Scientist: This site on a DUF4286 family protein from Pseudomonadota mixes aromatic and aliphatic side chains with polar groups on helices, strands and loops. How can a nanobody cover the oily surface while giving partners to the polar groups it takes away from water?

The target is: MLIARWNIDVRFGQKNNFTSAYKKWSEEVGNKVGLSQDKLRVTTGSIGVNESRFECEYTVESLEQLQKMWEDMSTMEAHQQFGKDLEPIIVSGSNRWEVFRVVDF

The starting nanobody is: EVQLVESGGGLVQPGGSLRLSCAASGFAILLYYMSWVRQAPGKGLEWIGRILVSGSTDYNPSLKSLVTISRDNSKNTLYLQMNSLRAEDTATYYCARADPFFEEPDYWGQGTTVTVSS

This is the structural model for those sequences.
Amino acid sequence: MLIARWNIDVRFGQKNNFTSAYKKWSEEVGNKVGLSQDKLRVTTGSIGVNESRFECEYTVESLEQLQKMWEDMSTMEAHQQFGKDLEPIIVSGSNRWEVFRVVDF
Amino acid sequence: EVQLVESGGGLVQPGGSLRLSCAASGFAILLYYMSWVRQAPGKGLEWIGRILVSGSTDYNPSLKSLVTISRDNSKNTLYLQMNSLRAEDTATYYCARADPFFEEPDYWGQGTTVTVSS
């Protein structure tokens, strides 16, 4: 089981716009590509991490599932609209993907 | 910090072959869509193709028979193999990174120049 983490910086004053856009994306896109609410976690910086940084975590079974999710999203108008909505509110080039393997014990 | 550094350009004879490299640092190329784009002198950008996170490739239909895009994830390096080169392939060749979520390029290399001349 894997955690895919999308890291992004949000421009000053735009955090509420980001969370509103992300909520809409989750309902219109995320749910349709297998990212139900129990597979999503969104955090923002507080201590030791800048308040501008958001981390959106997705629980997936494999890289193949993650890749298929991204491919399926790319065909959806709601996903394309999300990109346009985010353009003025995120810091261009601040995004980063990371993948973690969940350790069982 | 994100960096992309192209290499392998130079002078090549018509009909020849060349492999370009793009060394990436600051991120894992496996998690991104990586693309090649070229710009001939005095012309606009021409998209060559890309490799998806899955490893699948998409090519400009006019170039598909002449190019192959590949990657070595252990070396964090993207490749462009070009065959049957002609004078019209003279250009500066760039690699670019795109977040698979947005699909628009967000980082570019400095380019490497290929000259095809008899």

Colleague: We can compare designs, each made from the best so far, which we call the reference. Every structure and binding effect here is computed, not measured. Replacements are always in the nanobody, numbered sequentially rather than by an antibody scheme.

Scientist: What does Y32T+F101T do?

Colleague: Tyr32 in CDR1 hydrogen-bonds to the backbone of target Trp97. Phe101 in CDR3 sits among target Trp6, Trp25, Met73, His79, Phe82 and Trp97, its backbone bonding to His79. Predicted binding is far weaker, with no reliable bound arrangement. Threonine is probably too small and polar for that aromatic pocket, though the two effects cannot be separated.

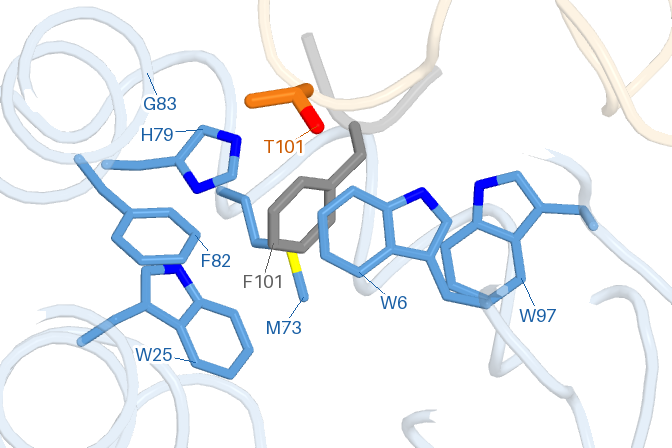
F101T overlaid on the reference pose near target Trp6, Trp25 and Phe82, with the old side chain gray, the new orange and target residues blue. Here and below, any dashes link polar atoms that lie close in one sampled model; the text goes by what most predictions agree on, which may be fewer bonds.

Scientist: And L31F+E103R?

Colleague: Leu31 in CDR1 rests against target Trp97 and Val99, both strand residues, while Glu103 in CDR3 grazes target Ser74. This design is a much poorer predicted binder and cannot be placed with confidence. The ring may fit badly where leucine sits, or the charge reversal may be costly.

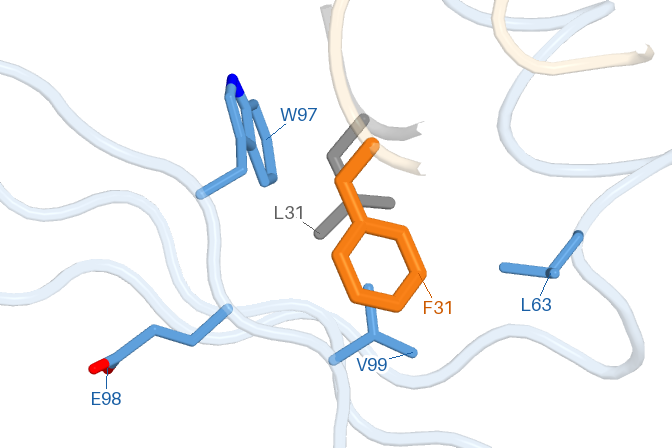
L31F beside target Leu63, Trp97 and Val99.

Scientist: What about L31D+Y107R?

Colleague: Besides Leu31, this replaces CDR3's Tyr107, which lies against target Gly93 and hydrogen-bonds to its backbone. The pair is predicted to weaken binding greatly, leaving the new contacts uncertain. Burying aspartate against hydrophobic residues is probably expensive, and arginine may not reproduce tyrosine's fit.

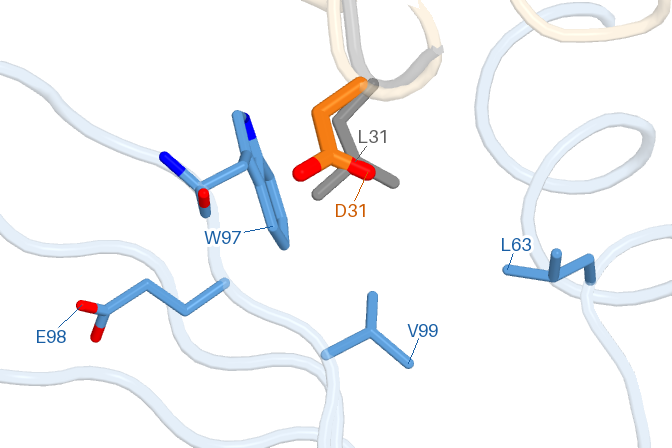
L31D overlaid on the reference pose near target Trp97 and Val99.

Scientist: How does Y32F+D106S fare?

Colleague: Tyr32 bonds to the target's Trp97 backbone, and Asp106 in CDR3 to target Asn95. Predicted binding is much weaker, and no dependable complex emerges. Phenylalanine lacks the hydroxyl and serine may fall short of Asn95, but neither loss is isolated.

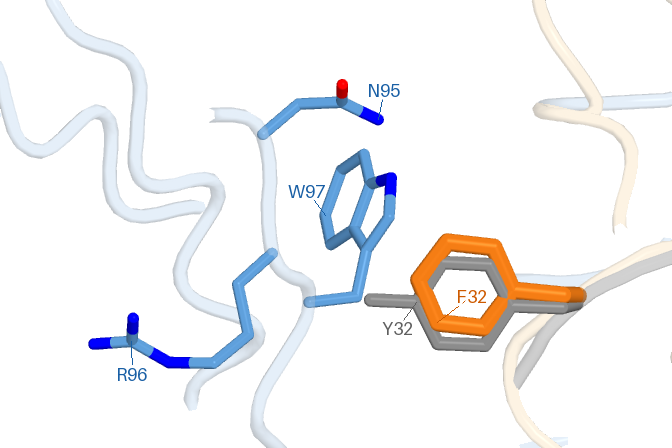
Y32F overlaid on the reference pose beside target Asn95, Arg96 and Trp97.

Scientist: What happens with D99N+F101L?

Colleague: Asp99 in CDR3 hydrogen-bonds to target Trp6, Asn95 and Trp97, beside the pocket holding the nanobody's Phe101. The design is predicted to impair binding severely, and its placement is unresolved. Asparagine trades an acceptor oxygen for a donor group, which could upset those bonds, while leucine probably underfills the pocket.

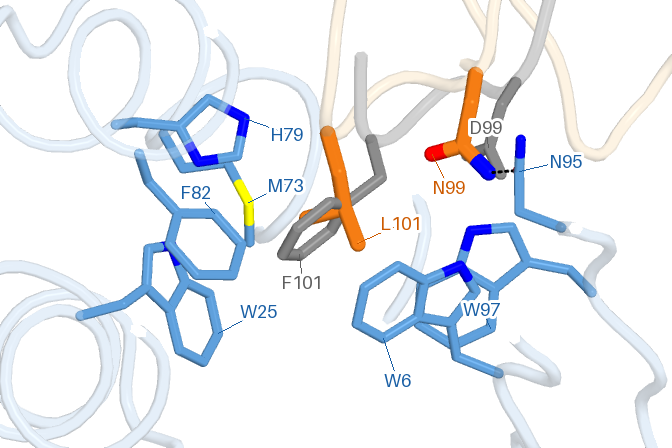
D99N+F101L among target Trp6, Trp25, Asn95 and Trp97.

Scientist: And L31F+E103Y?

Colleague: Again, Leu31 touches target Trp97 and Val99, and Glu103 only brushes target Ser74. This is a far poorer predicted binder, without a trustworthy pose. Seeing that outcome with different companions casts suspicion on Phe31, although both designs also remove Glu103.

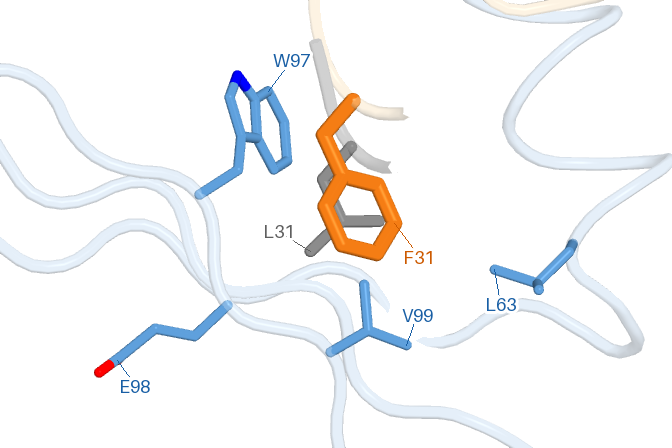
L31F near target Leu63, Trp97 and Val99.

Scientist: What of Y32F+F101Q?

Colleague: Tyr32 reaches the target's Trp97 backbone, and Phe101 fills the aromatic pocket. Replacing them is predicted to weaken binding sharply. The new contacts are unknown, but glutamine's polar amide seems ill suited to largely hydrophobic walls.

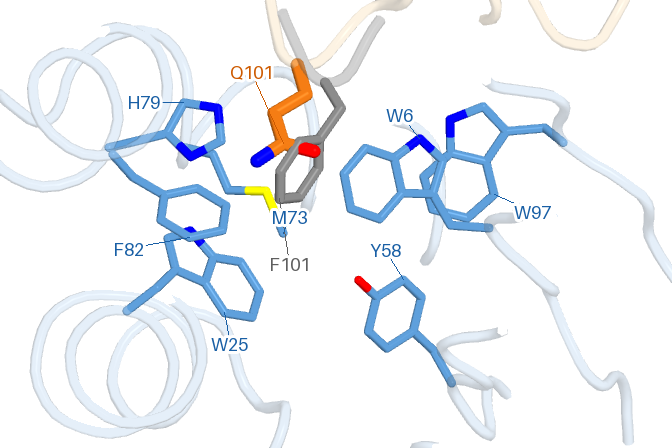
F101Q overlaid on the reference pose among target Trp6, Trp25, Tyr58 and Phe82.

Scientist: How about L31Y+R97K?

Colleague: Leu31 covers target Trp97 and Val99, and the nanobody's Arg97, in CDR3, bonds to the backbone of target Asn95. Predicted binding is far weaker, with no settled geometry. Tyrosine may be too bulky, and lysine may miss arginine's bond. The starting nanobody remains the reference.

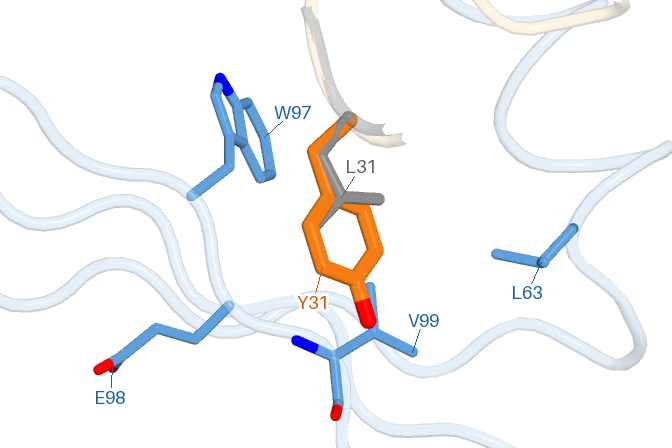
L31Y overlaid on the reference pose by target Trp97 and Val99.

Scientist: What does L52Y+F102L do?

Colleague: Leu52 in CDR2 skims target Glu71, and Phe102 in CDR3 lies against target Trp6, Gly83, Leu86 and Ile90. The pair is predicted to strengthen binding, and this design becomes the reference.

Tyr52 just reaches target Ser74, while Leu102 exchanges target Gly83 for Asn95 and keeps the other contacts. The nanobody's Ser56 gains a hydrogen bond to target Glu71, and its Asp99 settles against target Trp6. Its Phe101 meets target Trp70 but loses the backbone bond to His79. The smaller leucine may let the loops seat better, though Tyr52 could contribute.

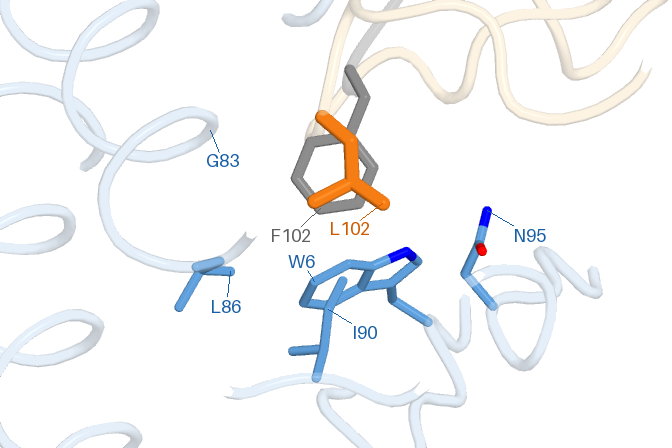
F102L among target Trp6, Gly83, Leu86, Ile90 and Asn95.

Scientist: And V53P+E103Q?

Colleague: Val53 in CDR2 touches Gln67 and Trp70 on a target helix, its backbone bonding to Gln67. Glu103 now rests on target His79. This design is a better predicted binder, so both replacements join the reference.

Pro53 keeps valine's contacts, and Gln103 adds a hydrogen bond to the target's His79 backbone. The nanobody's Tyr52 now leans on target Glu71, while its Phe101 leaves target Trp70. Glutamine can donate to a backbone carbonyl, unlike charged glutamate, and proline may steady the loop; either could explain the gain.

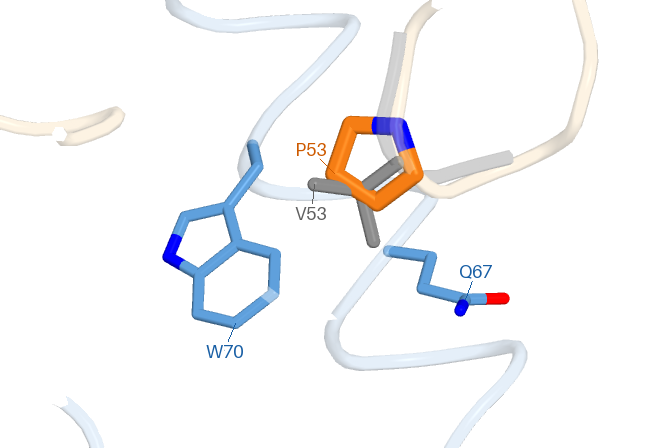
V53P against target Gln67 and Trp70.

Scientist: What happens with L31F+Q103R?

Colleague: In this reference, Leu31 contacts target Trp70, Trp97 and Val99, and Gln103 bonds to target His79. Predicted binding is much weaker. Phe31 trades target Trp97 for Leu63. Arg103 loses the hydrogen bond and lies against target Lys84, while the nanobody's Glu104 approaches target Glu87. Repulsion between like charges probably compounds the altered packing.

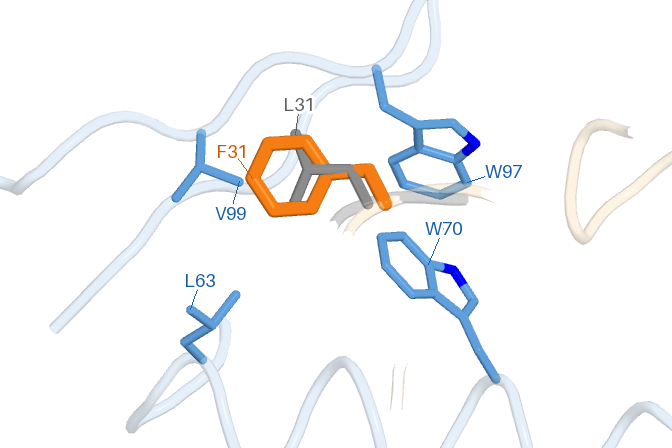
L31F among target Leu63, Trp70, Trp97 and Val99.

Scientist: How does Y33L+P53T fare?

Colleague: Tyr33 in CDR1 touches target Trp70 and Ser74 and bonds to the Trp70 backbone; Pro53 sits against target Gln67 and Trp70. The design is predicted to impair binding. Leu33 makes no lasting contact, and Thr53 keeps the backbone bond to Gln67 but stops packing against it. The nanobody's Leu30 loses its own backbone bond to target Gln67, although its Pro100 gains contact with target Trp97. A looser hold on the helix is the likely cost.

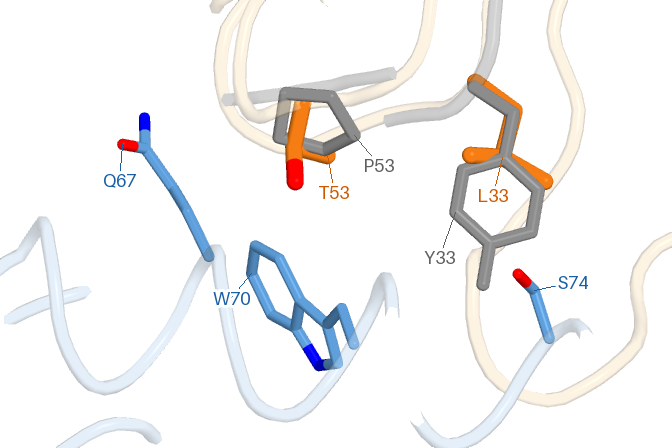
Y33L+P53T beside target Gln67, Trp70 and Ser74.

Scientist: What about L31F+Y52R?

Colleague: Leu31 occupies its hydrophobic patch, and Tyr52 rests on target Glu71. The result is a poorer predicted binder. Yet Phe31 keeps leucine's partners, Arg52 forms a salt bridge with Glu71, and the nanobody's Ser54 and Phe101 gain packing. Losses elsewhere may outweigh this: its Leu30 and Tyr33 give up their bonds to target Gln67 and Trp70, and Tyr33 leaves target Ser74.

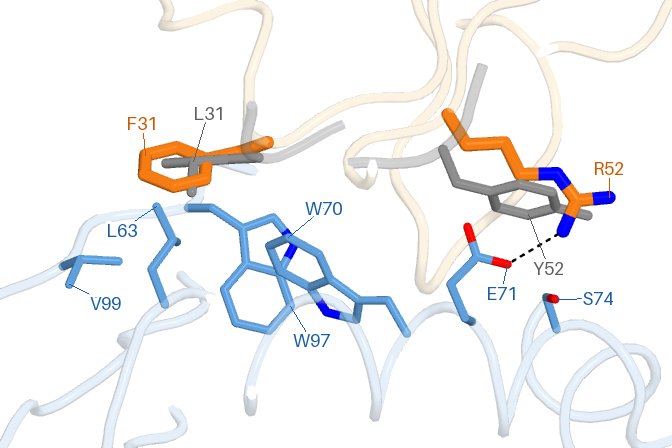
L31F+Y52R near target Trp70, Glu71, Trp97 and Val99.

Scientist: And F101G+L102S?

Colleague: Phe101 fills the pocket, here also reaching target Tyr58, and Leu102 contacts target Trp6, Leu86, Ile90 and Asn95. The pair is predicted to weaken binding drastically, and no credible complex forms. Glycine and serine presumably leave both hydrophobic surfaces uncovered.

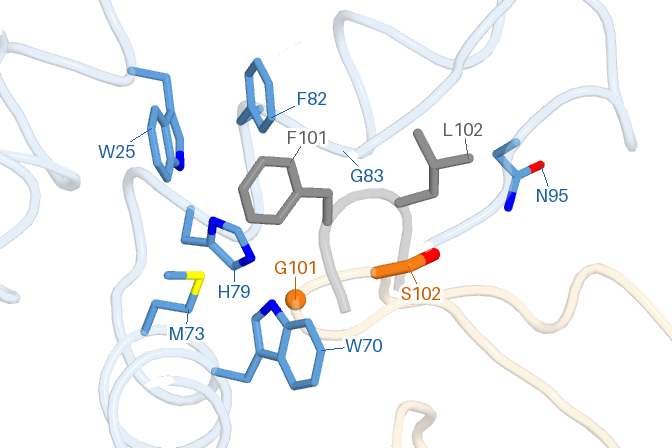
F101G+L102S overlaid on the reference pose near target Trp25, Met73, Phe82 and Asn95.

Scientist: What does D99F+F101W do?

Colleague: Asp99 bonds to target Trp6, Asn95 and Trp97, and Phe101 occupies the adjoining pocket. Predicted binding is far weaker, with the pose in doubt. Phenylalanine cannot make aspartate's hydrogen bonds, and tryptophan may overfill the pocket.

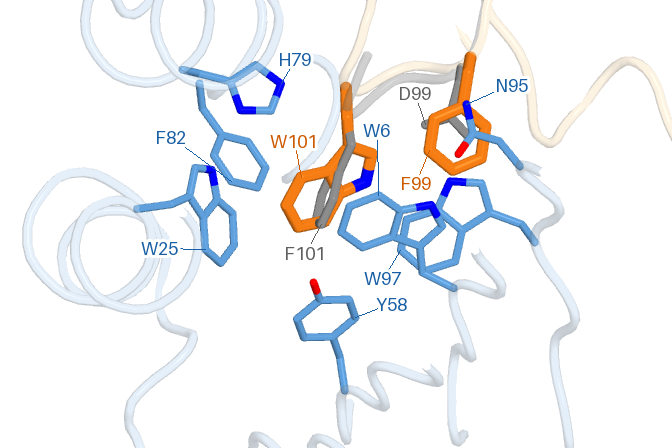
D99F+F101W among target Trp6, Trp25, Asn95 and Trp97.

Scientist: How about P53Y+D99L?

Colleague: Pro53 meets target Gln67 and Trp70, while Asp99 holds that same polar network. This is a much poorer predicted binder that cannot be positioned reliably. Leucine has roughly aspartate's size but probably strands its polar partners, and tyrosine may crowd the helix.

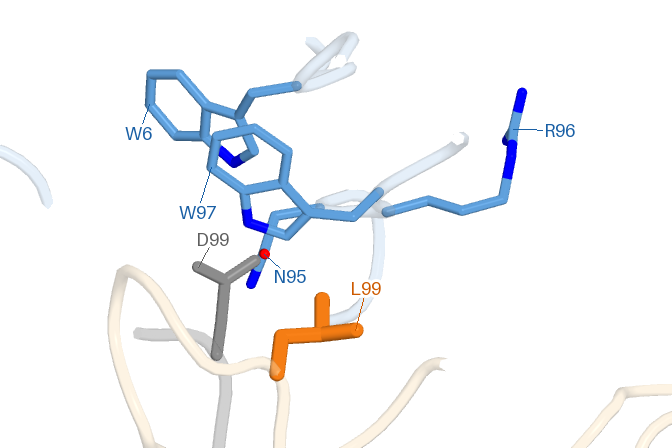
D99L beside target Trp6, Asn95 and Trp97.

Scientist: What of L31F+F101Y?

Colleague: Leu31 and Phe101 both touch target Trp97, from the hydrophobic patch and the pocket respectively. The design is predicted to impair binding greatly. Phe31 loses Trp97, and Tyr101 keeps the pocket contacts except target Tyr58. The nanobody's Leu30 loses its bond to target Gln67, and its Tyr107 leaves target Gly93. Added bulk may shift the whole nanobody, and burying a hydroxyl may also cost.

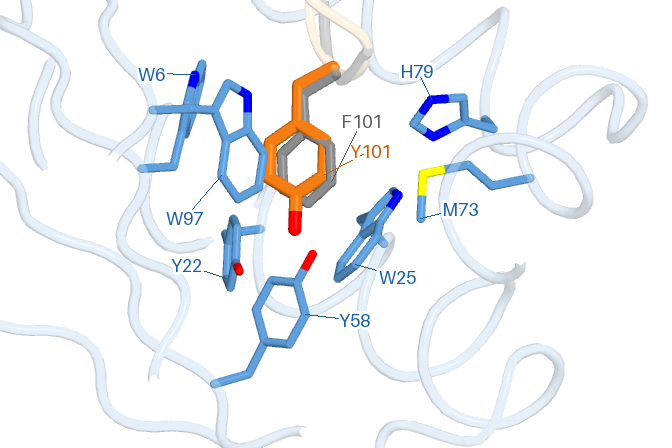
F101Y among target Trp6, Tyr22, Trp25 and Tyr58.

Scientist: And Y32M+P53S?

Colleague: Tyr32 lies against target Trp97 and bonds to its backbone; Pro53 contacts target Gln67 and Trp70. Predicted binding is essentially unchanged, so the reference stays. Met32 merely grazes target Asn95, while Ser53 swaps packing on Gln67 for an added hydrogen bond to it. The nanobody's Phe101 regains target Trp70, but its Leu30 loses the Gln67 bond and its Tyr33 leaves target Ser74. Gains and losses may cancel, and Tyr32's bond appears dispensable here.

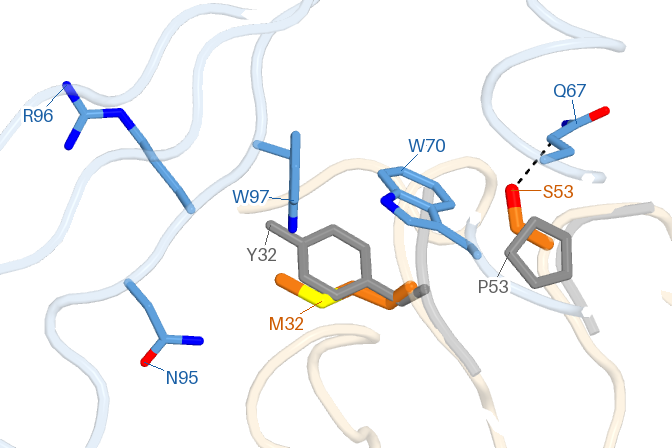
Y32M+P53S near target Gln67, Trp70, Asn95 and Trp97.

Scientist: Which design comes out best overall?

Colleague: The one carrying L52Y+V53P+F102L+E103Q, a far better predicted binder than the start, with a confidently modelled interface.

Its sequence is: EVQLVESGGGLVQPGGSLRLSCAASGFAILLYYMSWVRQAPGKGLEWIGRIYPSGSTDYNPSLKSLVTISRDNSKNTLYLQMNSLRAEDTATYYCARADPFLQEPDYWGQGTTVTVSS

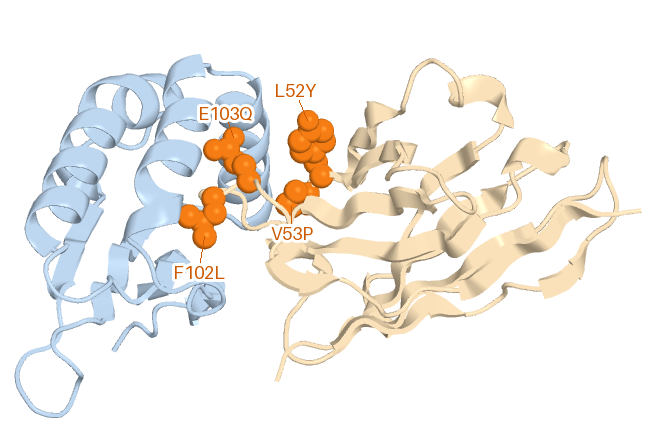
The whole final complex, with the target pale blue, the nanobody pale orange and side chains that differ from the start as orange spheres.

Scientist: So what does this target want from a binder?

Colleague: Since replacements come in pairs, individual preferences are inferences. In CDR3, the predictions favor Phe101 in the aromatic pocket, Asp99 bonding to target Trp6, Asn95 and Trp97, and a moderately sized hydrophobe such as Leu102. Around these, neutral Gln103 bonds to the target's His79 backbone, Asp106 to target Asn95, and Tyr107 to target Gly93.

In CDR1 they favor aliphatic Leu31 on the hydrophobic patch and Tyr33 against target Trp70, with some latitude at position 32. In CDR2 they favor a compact residue at 53 beside target Gln67, with the nanobody's Tyr52, Ser54 and Ser56 around target Glu71.

They disfavor rings or negative charge at 31, replacing Asp99, smaller, larger or more polar side chains at 101, and positive charge at 103 near target Lys84. Even a new salt bridge may not improve predicted binding when existing hydrogen bonds are lost along with it.